# An antibody Fv on the helical face of NPr

The binder covered a largely helical face of the bacterial phosphocarrier protein NPr. One helix ran through the site, basic at one end and acidic toward the other, with small hydrophobic side chains in between and acidic loops nearby.

Target sequence: MTKCTLKIVNEKGLHARASAKLVEVVEAFDAQAEVAKDGMSASGDSIMGLLMLAASKGTFIDVETSGPDAEALAEALTALVADKFGEGA

Starting Fv: VH: DVQLKQSGSSLVQPSQSLSVTCTVSGFSLTKYGVHWVRQSPGKGLEWLGVIYVKGNTKYNAAFISRLSITKDNSKSQVFFKMNSLQARDTAIYYCARATVLGYSFNLMDYWGQGTSVTVSS VL: DIQVTQTPSSLSASLGGKVTITCKTSQDVYNYLAWYQHKPGKGPRLLIHYASTLQPGIPSRFSGSGSGRDYSFSISNLEPEDIATYYCLQTEGSYTFGGGTKLEIK

Predicted structure:
């Protein structure tokens, strides 16, 4: 089980496209992710759940990964968020 | 050695189903997903769908009503089934291993040899 | 669905020359665009991912560039082994290949 806190740095935050990209990464690993913000949480495989977190630029999300590939998934999610979900801004 | 071996060529009558088995070696289906792509004379390469490591799938919207991808991890096999084939479905069908690294994430690096499918008119 | 328009559909060029192929997408694909080489009788070969990053083992005479909706792929110092059909692939929303470019060397 791996825990990390990630700062949202893309302009649109964890909007529909960014949530979909996060789910794609989670689906590629033999692991699960739980994403939390401000006392709410969502499964890393739920686009609608992630959207409801309303994580905007400058805010933080807490990520907990579990399962055989937990560390690899946490590293991949850290890289995805730091790269602004591929959004140049 | 990473390999994806596909079941042999098929001649299919219109409205019948196509089944192709992709048997993988050199990697585990618990660590890598598998894509399906076809090459047709008129359209070149066309993505059909993917099965992820946990067994969930995504399909090309144009095929979702007639396409099923399943797998058996213990047999290292991925099963592709497409129903209601017509002449336009004549193509070479490929399975391919999903990538898992960096920005190359969920692309296709190793491919099967292809299965030639002809739908008789 | 994201549409991909790849041009030209065919090319003929000389050994040692340079060619450029373009892909235009119907919406921003955020550099989630790859380039593949496909030779008859073989599965496609991934050359470039994330618009411009070469796969390991791919010669540096292959290159990619672009952003947004407009992407380019070039081969310099053309060699006989480069005879193939080339495809771009967008992976931003679903997976869409371009229509392909058949390269011949005269």
């Amino acid at each position: 089980m791996t825990k990390c806190t990630l700062k949202i740095v893309n302009e649109k935050g964890l909007h529909a496209r960014a949530s979909a990209k996060l789910v794609e990464v989670v689906e590629a690993f033999d692991a699960q992710a739980e994403v939390a913000k401000d006392g709410m949480s969502a499964s890393g495989d739920s686009i609608m759940g992630l959207l409801m977190l309303a994580a905007s630029k400058g805010t933080f999300i807490d990520v907990e990964t579990s399962g055989p590939d937990a560390e690899a998934l946490a590293e991949a999610l850290t890289a995805l968020v730091a790269d602004k979900f591929g959004e140049g801004a | 050695d990473v390999q994806l071996k596909q079941s042999g060529s098929s001649l299919v009558q219109p409205s019948q189903s196509l089944s192709v088995t992709c048997t993988v070696s050199g990697f585990s289906l618990t660590k890598y997903g598998v894509h399906w792509v076809r090459q047709s004379p008129g359209k070149g390469l066309e993505w059909l769908g993917v099965i992820y490591v946990k067994g969930n799938t995504k399909y090309n919207a144009a095929f979702i009503s007639r396409l099923s991808i399943t797998k058996d991890n213990s047999k290292s096999q991925v099963f592709f089934k497409m129903n209601s084939l017509q002449a336009r479905d004549t193509a070479i069908y490929y399975c391919a291993r999903a990538t898992v690294l960096g920005y190359s994430f969920n692309l296709m690096d190793y491919w099967g040899q292809g299965t030639s499918v002809t739908v008789s008119s | 669905d994201i549409q991909v328009t790849q041009t030209p559909s065919s090319l003929s060029a000389s050994l040692g020359g340079k060619v450029t192929i373009t892909c235009k997408t119907s919406q921003d694909v955020y550099n989630y665009l790859a380039w593949y080489q496909h030779k008859p009788g073989k599965g496609p070969r991934l050359l470039i991912h994330y618009a411009s990053t070469l796969q390991p083992g791919i010669p540096s005479r292959f290159s990619g560039s672009g952003s947004g909706r407009d992407y380019s792929f070039s081969i310099s110092n053309l060699e006989p082994e480069d005879i193939a059909t080339y495809y771009c692939l967008q992976t931003e929303g679903s997976y869409t290949f371009g229509g392909g470019t058949k390269l011949e060397i005269k």

The light chain lay over target R17, K21 and the C-terminal tail, while the heavy chain covered target E24 to A31 and reached D69. Numbering is sequential along each chain, and residues without a heavy-chain or light-chain label belong to NPr.

Every structure and outcome here reflects how a predictive model saw the interface, and none was measured in a laboratory. Each mutant carried one edit and was compared with the template, the best design up to that point.

## CDR-H2 at the end of the helix

Heavy-chain K54→T left computed binding about level. The lysine had hydrogen-bonded to the backbone of A31, whereas the shorter threonine packed against E27 and hydrogen-bonded to it. Heavy-chain Y52 and V53 also gained hydrogen bonds, while light-chain Y50 lost its bond to D83. The changes seem to have balanced, and the template stayed as it was.

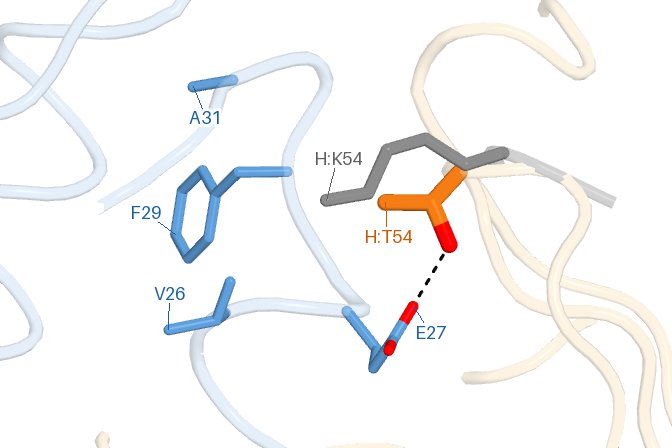
Heavy-chain K54→T near V26, E27, F29 and A31, with the old side chain gray, the new one orange and target residues blue. In every panel, a dashed line is a polar contact in that particular model; only those that persist from model to model count as bonds in the text.

## The light chain around R17 and K21

With light-chain Y30→W in CDR-L1, the modelled interface deteriorated sharply. The tyrosine had rested against R17, G86 and E87, but the mutant could not be placed on the target with confidence. The larger ring may have fitted poorly, though no reliable structure showed how.

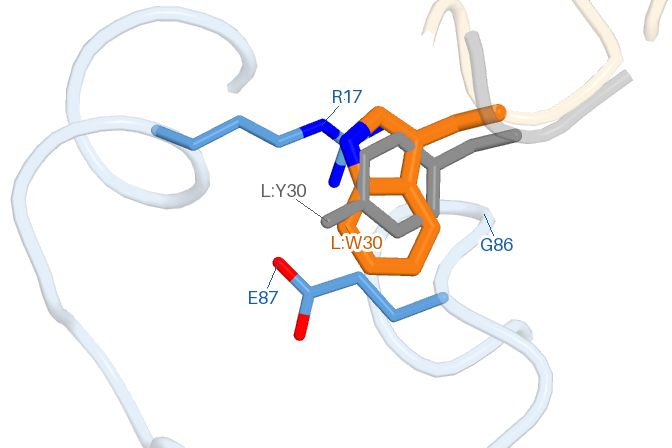
Light-chain Y30→W beside R17, G86 and E87.

Light-chain E92→K in CDR-L3 sent computed binding far down. The glutamate had formed salt bridges with R17 and K21, and the lysine mutant had no dependable docked position. Placing a positive charge against this basic patch probably turned attraction into repulsion.

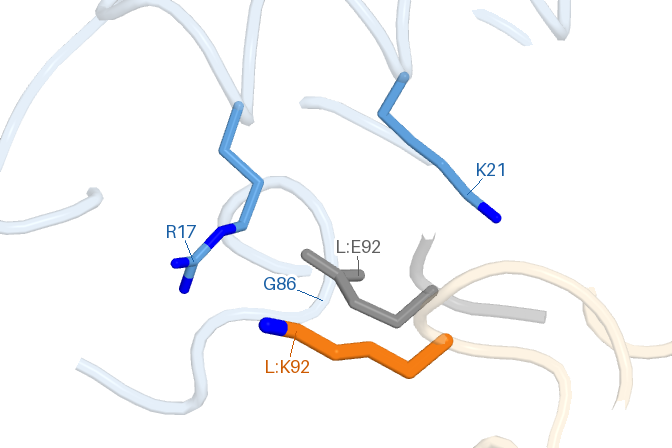
Light-chain E92→K with R17, K21 and G86.

The light-chain G93→L mutant was predicted to bind more tightly and became the template. Glycine had made no consistent contact, whereas leucine packed on A20 and K21, plausibly covering the alanine methyl and the lysine's hydrocarbon stem. Heavy-chain F105 also reached F29, although light-chain E92 gave up a backbone hydrogen bond to K21.

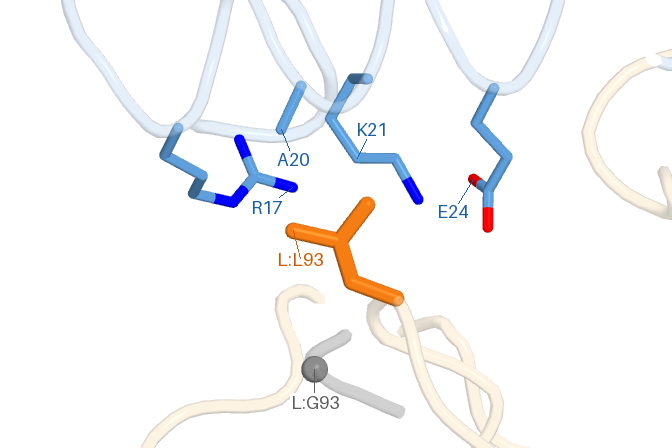
Light-chain G93→L with R17, A20, K21 and E24.

## The two ends of the site

Heavy-chain V53→H in CDR-H2 made the modelled interface deteriorate badly. Valine had packed on A28 and F29, and histidine kept those contacts, reached D30 and hydrogen-bonded to the backbone of E27, F29 and D30. However, heavy-chain Y52 and N56 lost their hold on E27, and heavy-chain K31 stopped packing on D69. The ring's local gains apparently came at its neighbors' expense.

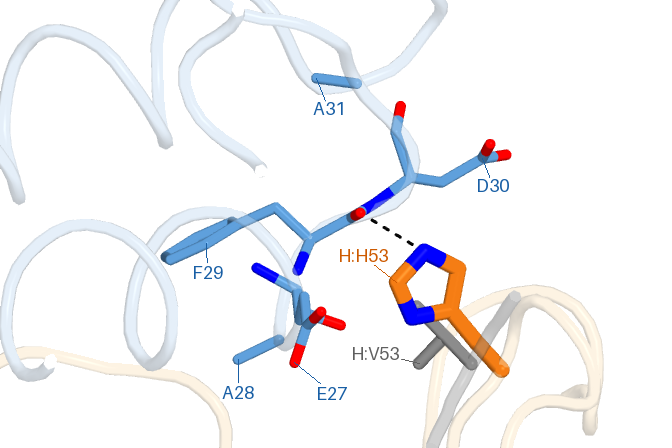
Heavy-chain V53→H with the stretch from E27 to A31.

After light-chain L93→F, computed binding fell steeply. Leucine's packing on A20 and K21 gave way to a complex that could not be modelled confidently. Since leucine had outperformed glycine, this spot seems to suit a moderate aliphatic group better than a broad, rigid ring.

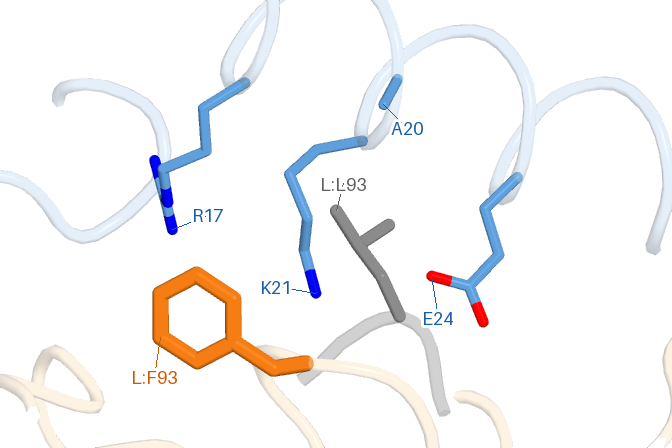
Light-chain L93→F with R17, A20, K21 and E24.

The heavy-chain K31→W mutant, altered in CDR-H1, was predicted to bind far more weakly. Lysine had packed against D69 and formed a salt bridge with it, while the neutral tryptophan found no lasting partner. Heavy-chain N56 also lost its bond to E27, and light-chain L93 came away from A20 and K21. The charge pair may therefore have helped to seat the whole Fv.

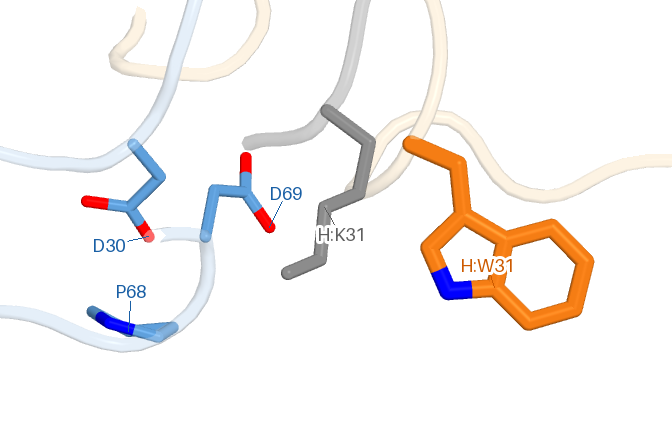
Heavy-chain K31→W near D30, P68 and D69.

## The basic patch from CDR-L3 and CDR-L1

Light-chain E92→D made little difference to computed binding, and glutamate was retained. The shorter aspartate no longer packed on R17 but preserved the salt bridges to R17 and K21, suggesting that charge mattered more than length.

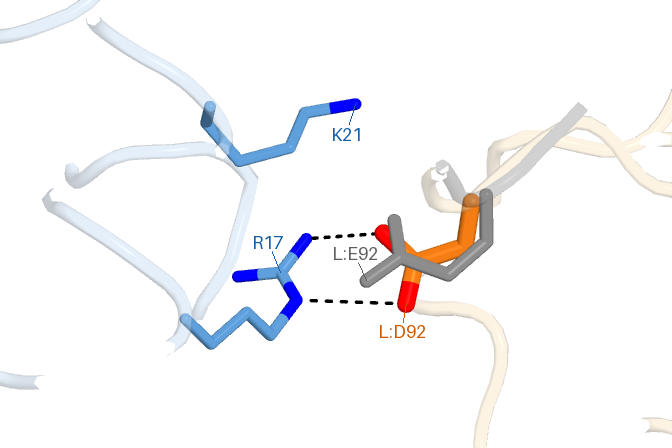
Light-chain E92→D facing R17 and K21.

Light-chain E92→G brought computed binding down heavily. Glycine only grazed R17, the salt bridges vanished, and light-chain L93 lost its packing on A20 and K21. New heavy-chain contacts with E24, E27 and D30 did not compensate. Alongside the lysine and aspartate mutants, this pointed to a need for negative charge.

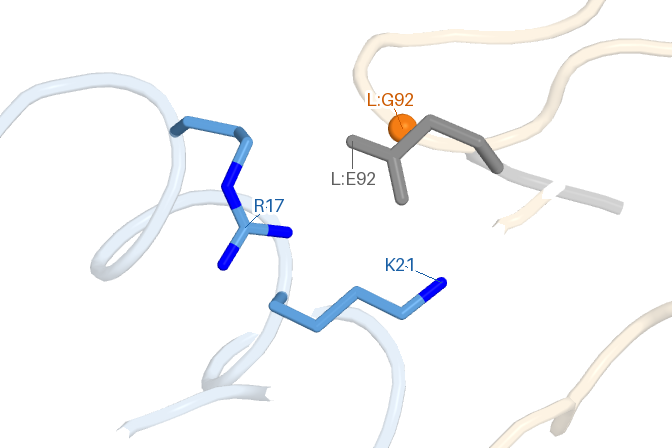
Light-chain E92→G facing R17 and K21.

With light-chain Y32→Q in CDR-L1, the modelled interface deteriorated. The tyrosine had lain against K21, which glutamine scarcely reached, and heavy-chain contacts with E27 and D69 were also lost. A flat ring probably supports the lysine's stem better than a flexible amide.

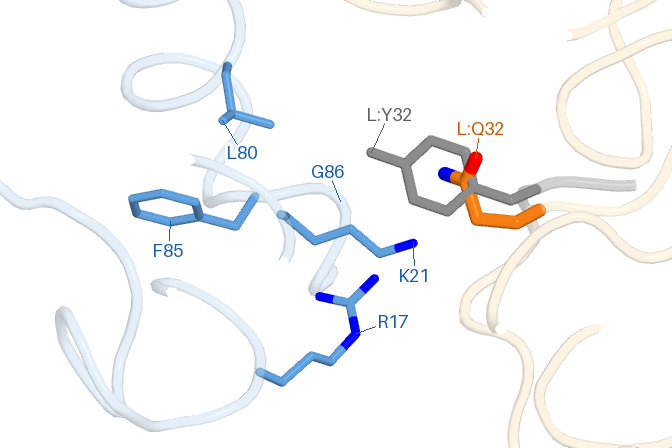
Light-chain Y32→Q with R17, K21, L80, F85 and G86.

## CDR-H3 between the helices

Heavy-chain F105→Y raised computed binding and was carried into the template. Phenylalanine had packed on V25, F29 and A76. Tyrosine kept V25 and A76 but not F29, while heavy-chain V53 gained D30. The added hydroxyl showed no hydrogen bond to the target, so the contacts did not readily explain the gain.

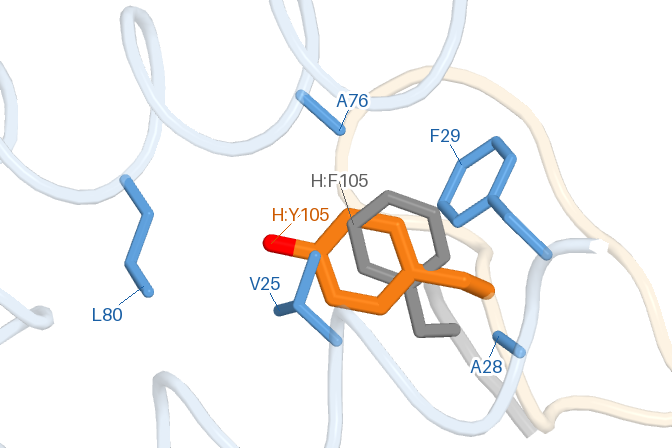
Heavy-chain F105→Y among V25, A28, F29, A76 and L80.

## The light-chain tyrosines

Light-chain Y30→W, now made on the updated template, was predicted to bind more weakly. This time the complex could be modelled, and tryptophan touched R17, G86 and E87 just as tyrosine had. The contacts offered no clear cause, but the larger ring had now been disfavored in both backgrounds.

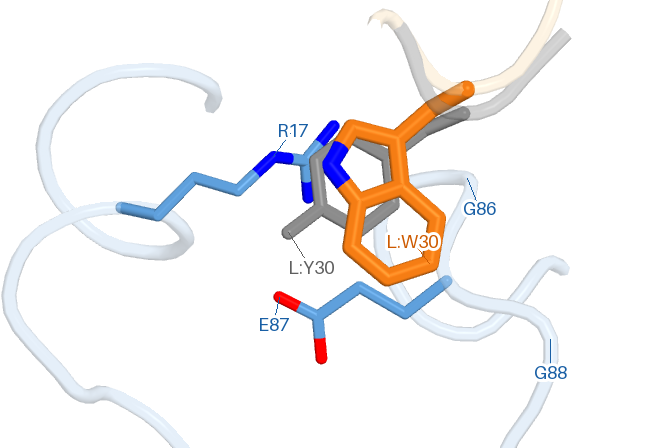
Light-chain Y30→W with R17, G86, E87 and G88.

Computed binding went down with light-chain Y50→W in CDR-L2. Tryptophan still packed on D83 but lacked the tyrosine's hydrogen bond to it, and heavy-chain V53 lost D30. The missing hydroxyl may have contributed, although the same bond had disappeared in the heavy-chain K54→T mutant at no net cost.

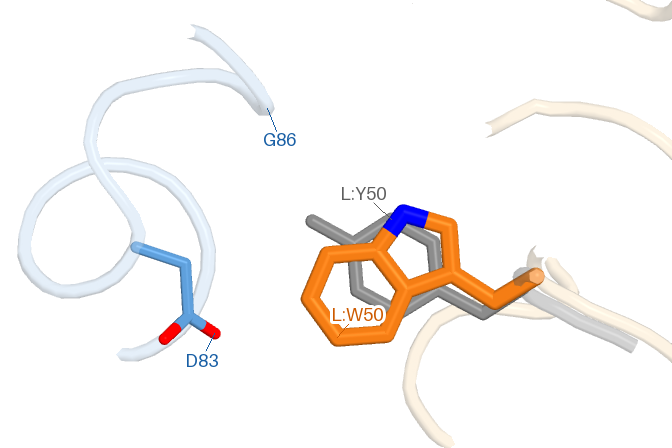
Light-chain Y50→W near D83 and G86.

Light-chain Y95→Q in CDR-L3 caused the modelled interface to deteriorate. Tyrosine had only brushed E24, and glutamine made no stable contact. Other contacts shifted in both directions, including the loss of light-chain L93 packing on A20 and K21. The ring may have served mainly to support the loop.

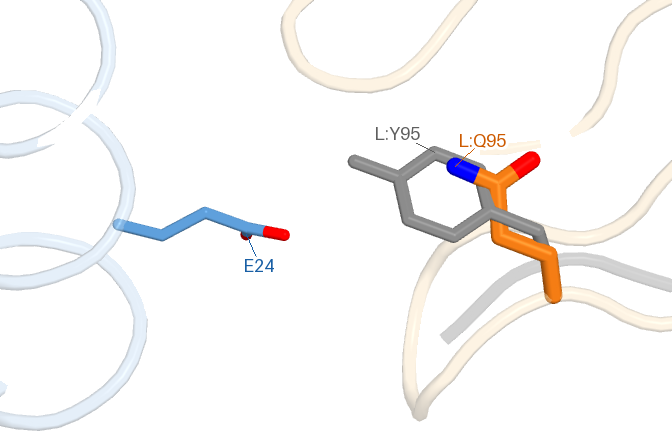
Light-chain Y95→Q near E24.

The light-chain Y32→M mutant was predicted to bind more weakly. Methionine hardly met K21, where tyrosine had packed, and light-chain contacts with A20, D83 and G86 dropped away. With polar and nonpolar replacements both falling short, the ring's shape looked more important than hydrophobicity alone.

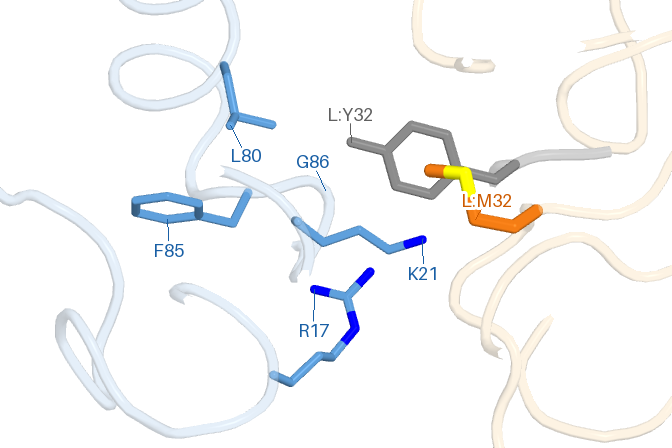
Light-chain Y32→M with R17, K21, L80, F85 and G86.

## The middle of the helix and the tail

Heavy-chain N106→H in CDR-H3 improved the modelled interface, and this mutant became the template. Asparagine had only skimmed E24 and A28. Histidine packed on E24, E27 and A28 and hydrogen-bonded to the E24 backbone, as a ring with polar nitrogens can. Heavy-chain Y105 gained packing on E24 and A28, and heavy-chain K54 on Q32. Contacts with D83 and G86 were lost, so a closer fit on the helix apparently outweighed them.

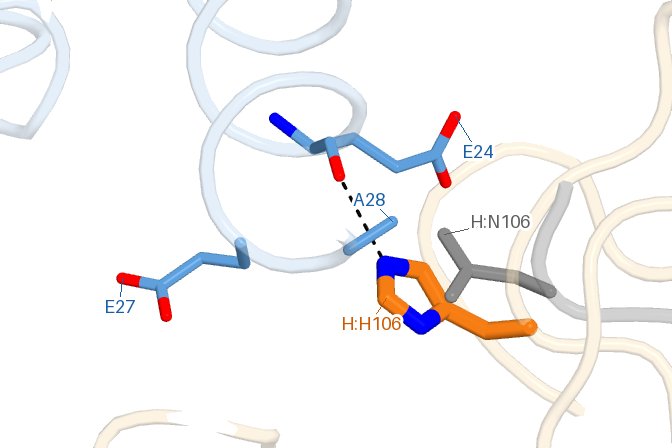
Heavy-chain N106→H against E24, E27 and A28.

Light-chain Y30→F left computed binding essentially unchanged, and tyrosine stayed. Phenylalanine made the same packing on R17 and E87, while heavy-chain Y103 regained D83. The hydroxyl appeared dispensable.

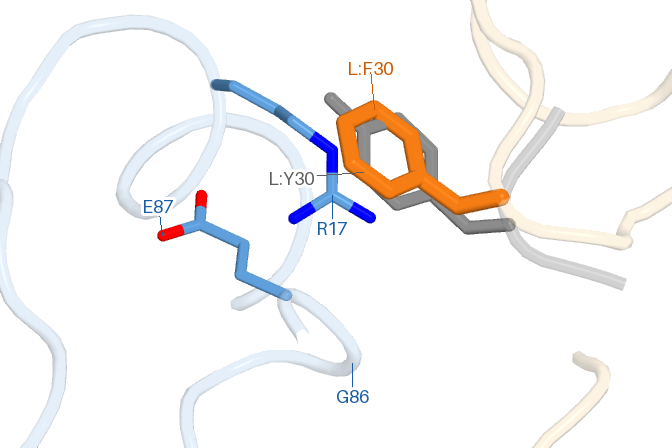
Light-chain Y30→F beside R17, G86 and E87.

## What NPr asks of a binder

The best design combined light-chain G93→L with heavy-chain F105→Y and N106→H. It had a confidently modelled interface and was predicted to bind far more tightly than the starting Fv.

Final Fv: VH: DVQLKQSGSSLVQPSQSLSVTCTVSGFSLTKYGVHWVRQSPGKGLEWLGVIYVKGNTKYNAAFISRLSITKDNSKSQVFFKMNSLQARDTAIYYCARATVLGYSYHLMDYWGQGTSVTVSS VL: DIQVTQTPSSLSASLGGKVTITCKTSQDVYNYLAWYQHKPGKGPRLLIHYASTLQPGIPSRFSGSGSGRDYSFSISNLEPEDIATYYCLQTELSYTFGGGTKLEIK

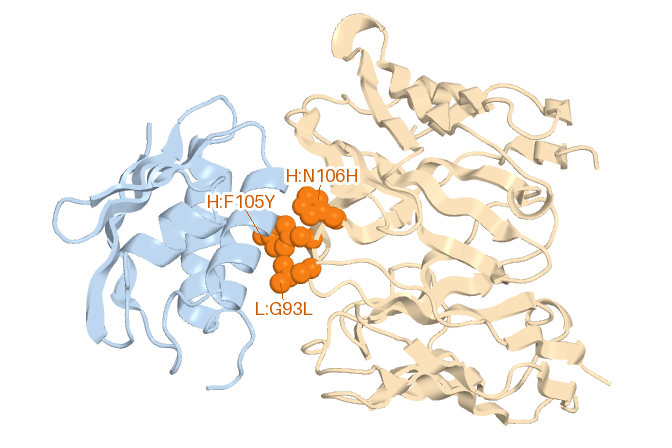
The final complex, with NPr pale blue, the Fv pale orange and side chains that differ from the start shown as orange spheres.

The predictions favored matching charges at both ends of the site: glutamate or aspartate at light-chain 92 for R17 and K21, and lysine at heavy-chain 31 for D69. Between them, they favored close packing along the helix, with leucine at light-chain 93 over A20 and K21, tyrosine at heavy-chain 105 by V25, and histidine at heavy-chain 106 against E24, E27 and A28.

Around this core, the models preferred tyrosine at light-chain 32, 50 and 95, tyrosine or phenylalanine at light-chain 30, and a compact valine at heavy-chain 53. Heavy-chain 54 accepted lysine or threonine, while heavy-chain Y52 and N56 held E27 but were never varied.

The predictions argued against removing or reversing the paired charges, swapping light-chain Y32 or Y95 for flexible side chains, and adding bulkier rings at light-chain 30, 50 and 93 or heavy-chain 53. A larger side chain was favored where it reached poorly covered helix surface, while extra local contacts counted for little when neighboring ones were lost.